User: How can a small helical binder grip a surface of acidic side chains and loops rich in alanine and glycine, with few large hydrophobic groups to hold? The site is on the head decoration protein from Bradyrhizobium, and the minibinder has 78 residues.

Target: MATVLTEGRHPAEFILSEANGQRSRGNITIAENQEFEAGQVLAEITASGEYVAHDPAGAGGAAVATAIALYGATTEEGETADISAIVRDAEVNGKILIYKTGITAPQTEAAIEALADQGIIVR

Starting design: SSEAERARRRKAWKEAREYARGFVKRFIDEKDPVVILEFARMVLGRVSPGYSEENAEYFASMIRERLRQAREKRRAAQ

Predicted starting complex, target first:
Amino acid sequence: MATVLTEGRHPAEFILSEANGQRSRGNITIAENQEFEAGQVLAEITASGEYVAHDPAGAGGAAVATAIALYGATTEEGETADISAIVRDAEVNGKILIYKTGITAPQTEAAIEALADQGIIVR
Amino acid sequence: SSEAERARRRKAWKEAREYARGFVKRFIDEKDPVVILEFARMVLGRVSPGYSEENAEYFASMIRERLRQAREKRRAAQ
Repeated sequence: MATVLTEGRHPAEFILSEANGQRSRGNITIAENQEFEAGQVLAEITASGEYVAHDPAGAGGAAVATAIALYGATTEEGETADISAIVRDAEVNGKILIYKTGITAPQTEAAIEALADQGIIVR
Repeated sequence: SSEAERARRRKAWKEAREYARGFVKRFIDEKDPVVILEFARMVLGRVSPGYSEENAEYFASMIRERLRQAREKRRAAQ
């Protein structure tokens, strides 16, 4: 008998399929001052190699979506955290991905195209 | 980007954060975006030669946020 629990976001809830042996996953470093849940669309800052929540108006690489968080993270000023994320070769449920509040349809489409460049297909 | 190059960027960024920490301590009331951006460029020129202007803008934005947070913490302690 399966018990269904109503909670916030669960790891891997957004994954529809992924490459064999979890090849779709990578360990990434989350920058300081981040707070998000599993399913957050992420971007890599080119100067640091650290990941932040995707910001379609951001600088330094923040506007280019490249990963999706498998787990939530909370980092304070000066703190980083290593998490597992989908970084390549997966299909994901777009209805439950998290974008920045106020993102427009064209900005979302740009993020989807950027994720596709990593082999992450949003359905 | 290779894992080795990414690691190099992380090391340089750790150094950049130390410079930012020092700036926030000494110039907590600085609000001029030109001053902050010039500081960001100076630091990246030392720790990450060849930095892009977008990286300098990102670093400057981080410094501005740290300044805002430091001022709020000072206000809350009064």

Expert: It has to suit both the charges and the shape of the backbone. Initially, the binder's helix 1 lies against target residues 44 to 50, while helix 3 reaches from target G60 across to E32 and E77. All structures and outcomes here are computed, and none is confirmed by experiment.

User: What does N55R do in the binder's helix 3?

Expert: Predicted affinity stays about level, so the starting design stays. Arginine still rests on target A47 but gives up asparagine's hydrogen bond to target T46, and binder R9 loses touch with A47. That hydrogen bond seems dispensable.

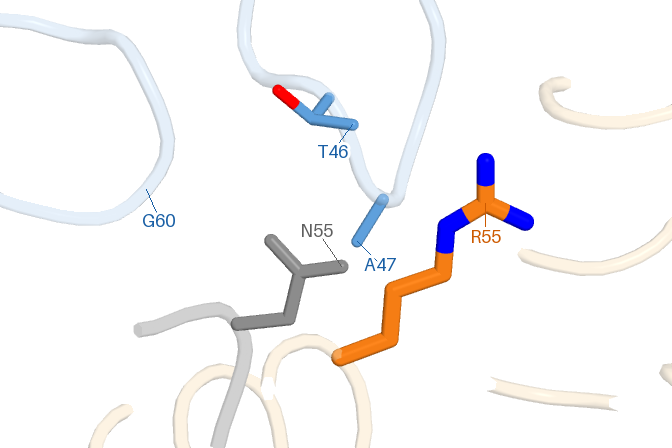
N55R near target T46, A47 and G60, with the old side chain gray, the new one orange and target residues blue. Here and below, any dashes link polar atoms that lie close in one sampled model; the text goes by what most predictions agree on, which may be fewer bonds.

User: And Y58W, on the same helix?

Expert: The modelled interaction gets weaker, and the edit is dropped. Tyrosine lies against target I45, whereas the tryptophan design cannot be placed reliably. The larger ring may not fit.

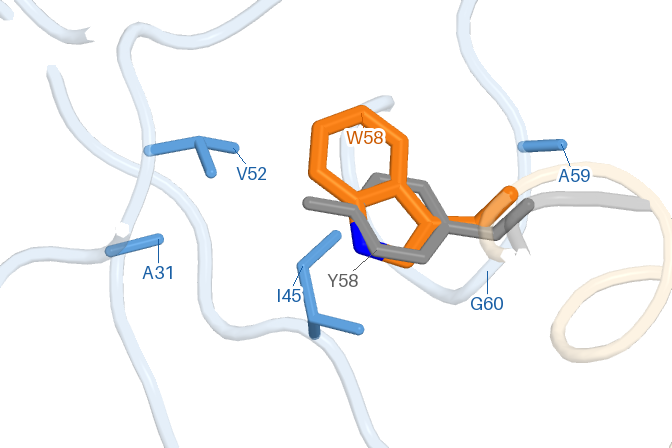
Y58W with target A31, I45, V52, A59 and G60.

User: What about an acid at position 55, N55D?

Expert: This is computed to be favorable and becomes the best design so far. Aspartate keeps the contact with target A47 and loses the hydrogen bond to T46. Arginine does the same without benefit, so the contacts don't explain the gain.

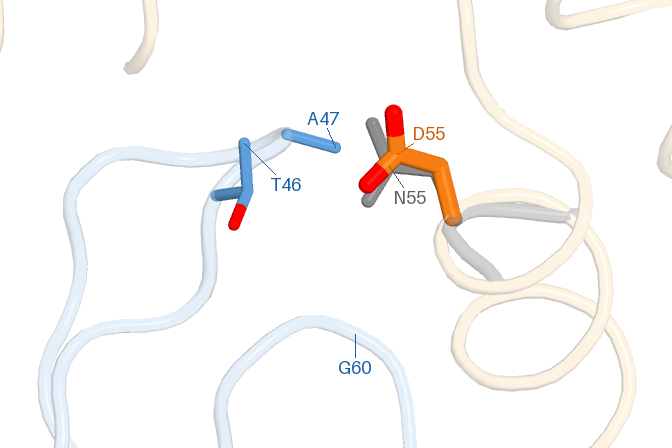
N55D beside target T46, A47 and G60.

User: How does K73R fare, late in helix 3?

Expert: Predicted affinity rises, and the edit is carried forward. Lysine has no steady partner, but arginine forms a salt bridge with target E77. Its longer reach and broad guanidinium group probably engage the carboxylate more easily.

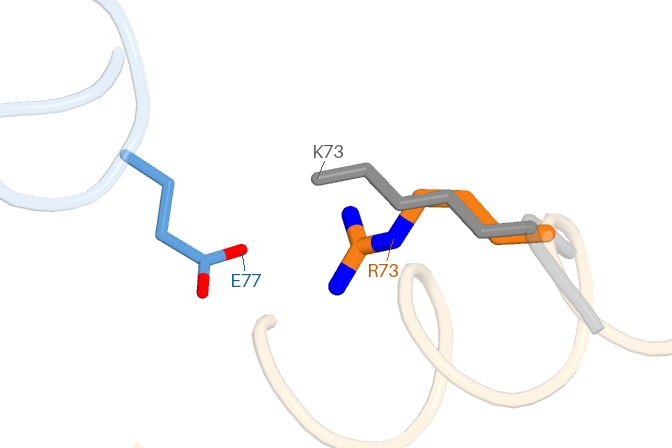
K73R with target E77.

User: What happens with R9Y in helix 1?

Expert: It is predicted to diminish binding sharply, so R9 stays. Arginine pairs with target E44, hydrogen bonds to the T46 backbone and lies along A47 and S48. Tyrosine cannot supply that charge, which may be why no dependable binding arrangement emerges.

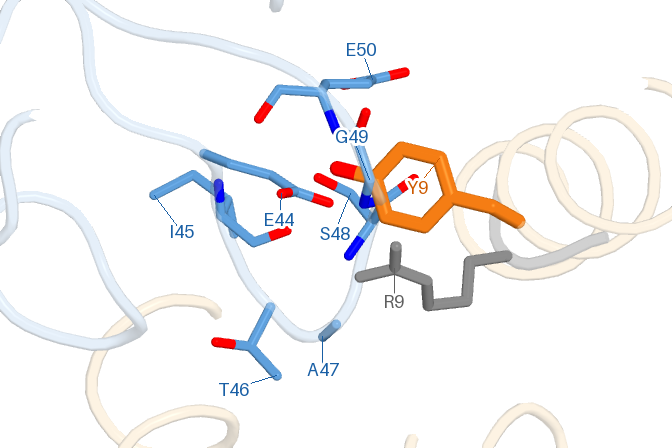
R9Y laid onto the earlier design's pose, with target residues E44 through E50.

User: Suppose D55N puts the asparagine back?

Expert: The modelled interaction gets much weaker, and aspartate is retained. The hydrogen bond to target T46 returns, the A47 contact persists, and binder E54 gains packing against target A59 and G60. These added contacts leave the loss unexplained, though its direction agrees with N55D.

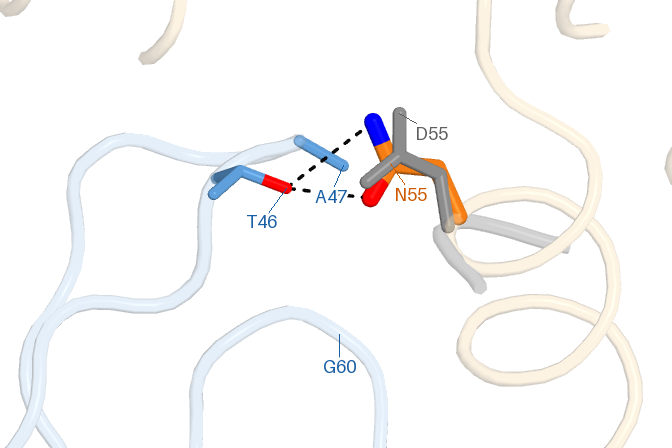
D55N beside target T46, A47 and G60.

User: What does R73G do?

Expert: Predicted affinity falls, so arginine stays. Glycine has no side chain to reach target E77, and the salt bridge disappears. Its flexibility may also loosen the helix.

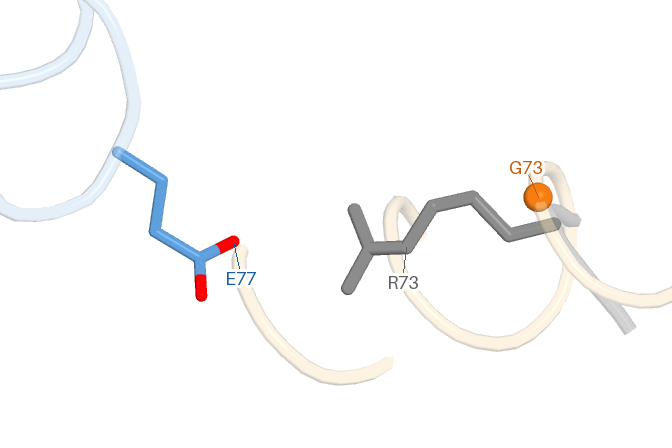
R73G with target E77.

User: How about R17L/E54D, in helices 1 and 3?

Expert: The pair is predicted to boost binding, giving the best design so far. Leucine gives up R17's salt bridge to target E50 and finds no steady partner. Binder D54 keeps glutamate's hydrogen bond to the target G60 backbone, adds a bond between the two backbones and packs against target A59. Binder Y58 also settles against A59 and G60. The shorter acid may let the helix approach this loop, but neither edit is tested alone.

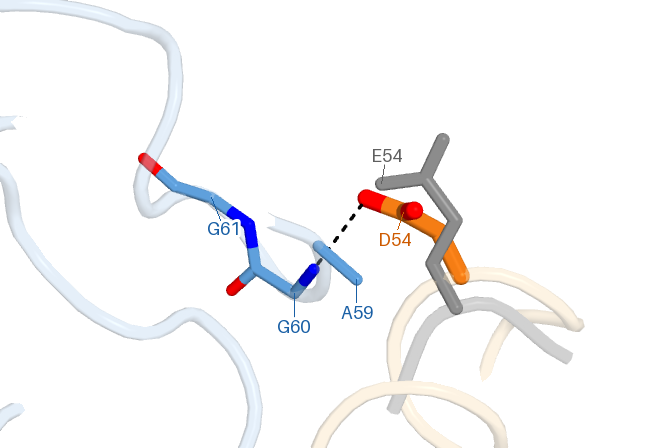
E54D with target A59, G60 and G61.

User: And shortening a helix 3 amide with Q69N?

Expert: That is computed to be strongly unfavorable and is dropped. Glutamine grazes target N33 and E77, while asparagine brushes only E77. Binder D54 also loses its backbone-to-backbone bond with target G60, and binder Y58 leaves target A59, suggesting a shift felt along the helix.

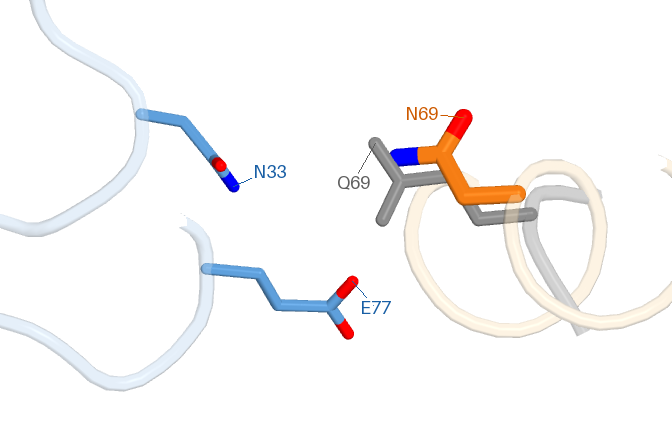
Q69N near target N33 and E77.

User: What comes of R10H in helix 1?

Expert: Predicted affinity falls steeply, so R10 remains. Arginine lies against target T29 and E50 while its backbone bonds to that of target S48. With histidine the binder's placement is uncertain; a short, mostly neutral ring probably suits this acidic patch poorly.

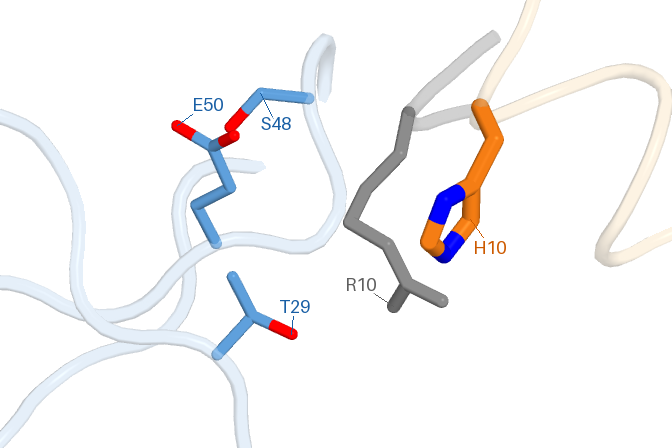
R10H laid onto the earlier design's pose, with target T29, S48 and E50.

User: And proline there, R10P?

Expert: The modelled interaction again gets far weaker, with no trustworthy pose, and the edit is rejected. Proline lacks arginine's reach toward target T29 and E50. It may also distort the helix, though histidine suggests that losing arginine is damaging enough.

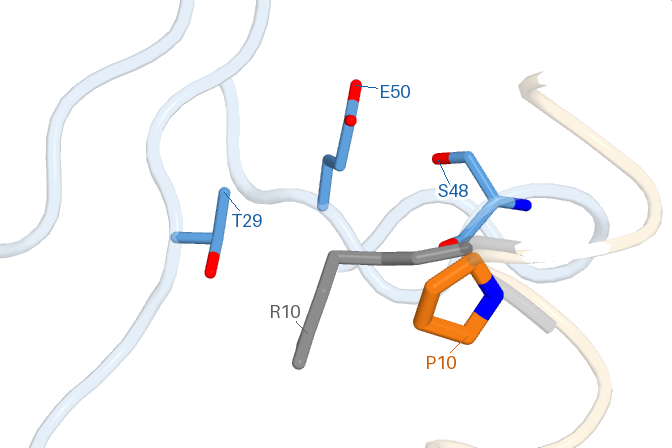
R10P laid onto the earlier design's pose, with target T29, S48 and E50.

User: What about M62V, midway along helix 3?

Expert: Predicted affinity rises, making this the best design so far. Both side chains only skim target E32, but binder Q69 now hydrogen bonds to target N33 and packs against E77. The benefit may be indirect, with the smaller residue letting the helix seat differently.

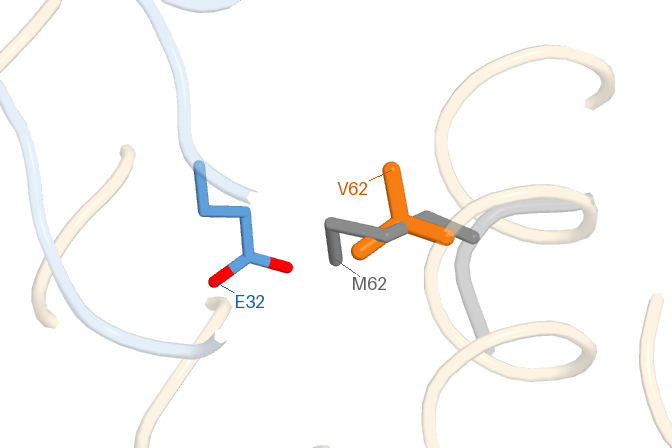
M62V beside target E32.

User: Does D32N, in a binder loop, change anything?

Expert: It is computed to be roughly neutral and is not kept. Neither residue makes lasting contact with the target, so this charge probably matters little to the interface.

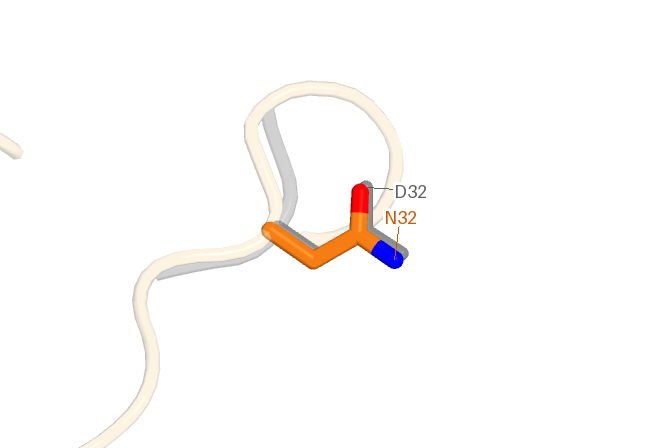
Binder edit D32N, with no target residue close enough to draw.

User: How does R6L/R10T fare in helix 1?

Expert: It is predicted to diminish binding greatly, so both arginines stay. Binder R6 only brushes target E44, S48 and G49, while R10 by now adds a salt bridge with target E50 to its earlier contacts. The edited binder has no reliable placement. Losing R10 is a plausible cause, but R6's share cannot be separated.

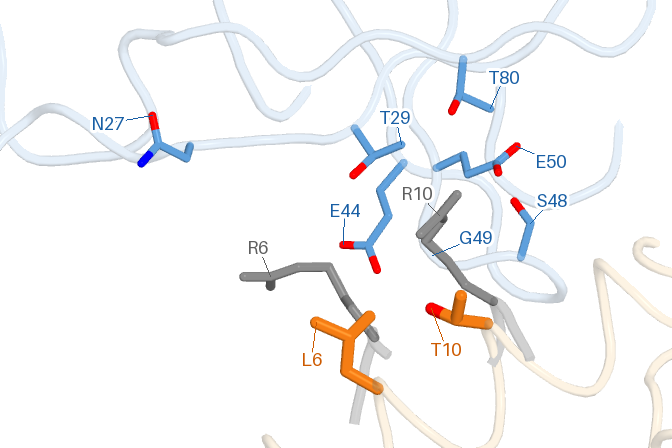
R6L/R10T laid onto the earlier design's pose, with target residues including T29, E44, S48 and E50.

User: What about reversing a helix 3 charge with E57K?

Expert: Predicted affinity hardly moves, and glutamate stays. Either residue just grazes target A59, whose methyl group offers no charge to pair with.

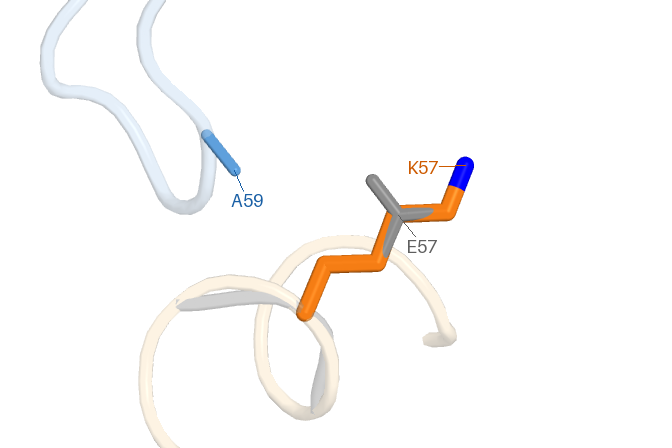
E57K near target A59.

User: And R73M?

Expert: This is computed to be highly unfavorable and is discarded. Methionine is long but cannot form the salt bridge with target E77, and the pose becomes uncertain. Together with glycine, it suggests that the charge pair matters, although the contacts don't explain why methionine costs more.

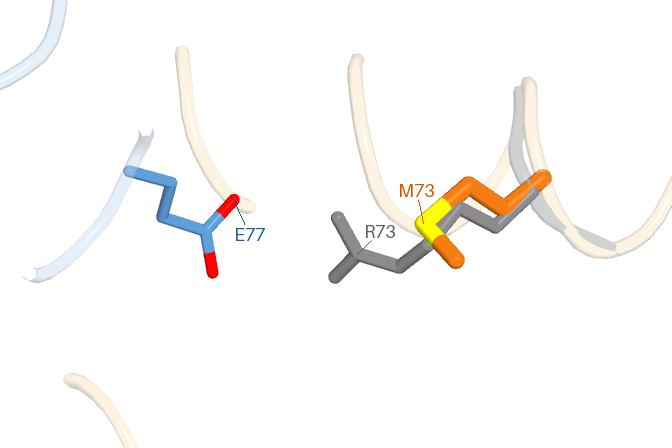
R73M laid onto the earlier design's pose, with target E77.

User: What does removing the ring with Y58A do?

Expert: The modelled interaction gets weaker, so tyrosine is kept. Its ring spans target I45, A59 and G60, whereas alanine reaches only A59; binder Q69 also stops packing against target E77. With tryptophan also disfavored, tyrosine seems a suitable size.

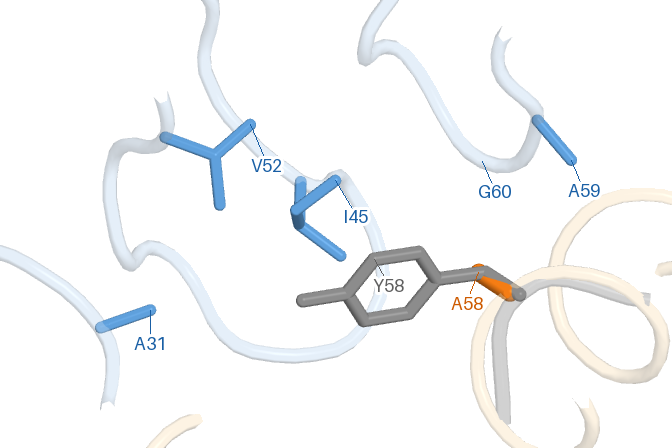
Y58A with target A31, I45, V52, A59 and G60.

User: And S1R, at the binder's amino terminus?

Expert: Predicted binding is essentially unchanged, and serine stays. Its faint contact with target E44 vanishes, and arginine finds no steady partner. Binder R10 loses its backbone bond to target S48 and its packing against E50, apparently at little cost.

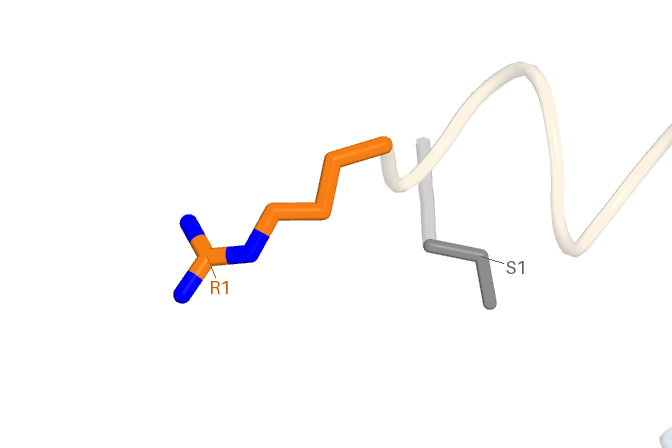
S1R with the old binder laid onto the new pose and no target residue close enough to draw.

User: Which design comes out best overall?

Expert: The one carrying R17L/E54D/N55D/M62V/K73R. Its predicted binding is far stronger than the starting design's, and its interface is modelled with confidence.

Final design: SSEAERARRRKAWKEALEYARGFVKRFIDEKDPVVILEFARMVLGRVSPGYSEDDAEYFASVIRERLRQARERRRAAQ

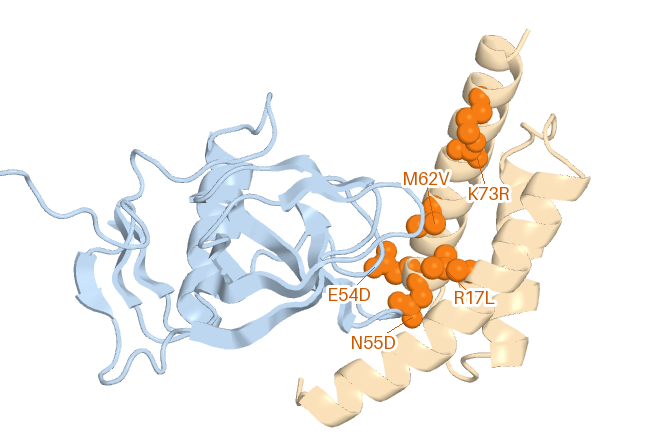
The final complex, with the target pale blue, the binder pale orange and side chains that differ from the start as orange spheres.

User: So what does this target want from a binder?

Expert: The predictions favor arginines placed to meet its glutamates: binder R9 with target E44, R10 with E50, and R73 with E77. Binder R66 pairs with target E32, and binder W13 covers target A47 and S48, though neither is varied here.

At the small-residue loops, they favor close fit: aspartate at binder position 55 against target A47, and tyrosine at 58 across target I45, A59 and G60. Binder D54 bonds to the G60 backbone, but its benefit is seen only alongside L17. Further along, they prefer compact valine at binder position 62 and glutamine at 69, long enough to reach target N33.

Extra positive charge at binder positions 1, 55 or 57 brings no predicted gain. The edits to avoid, by these predictions, are replacing R9, R10 or R73, shortening Q69, restoring asparagine at 55, and making position 58 much larger or smaller.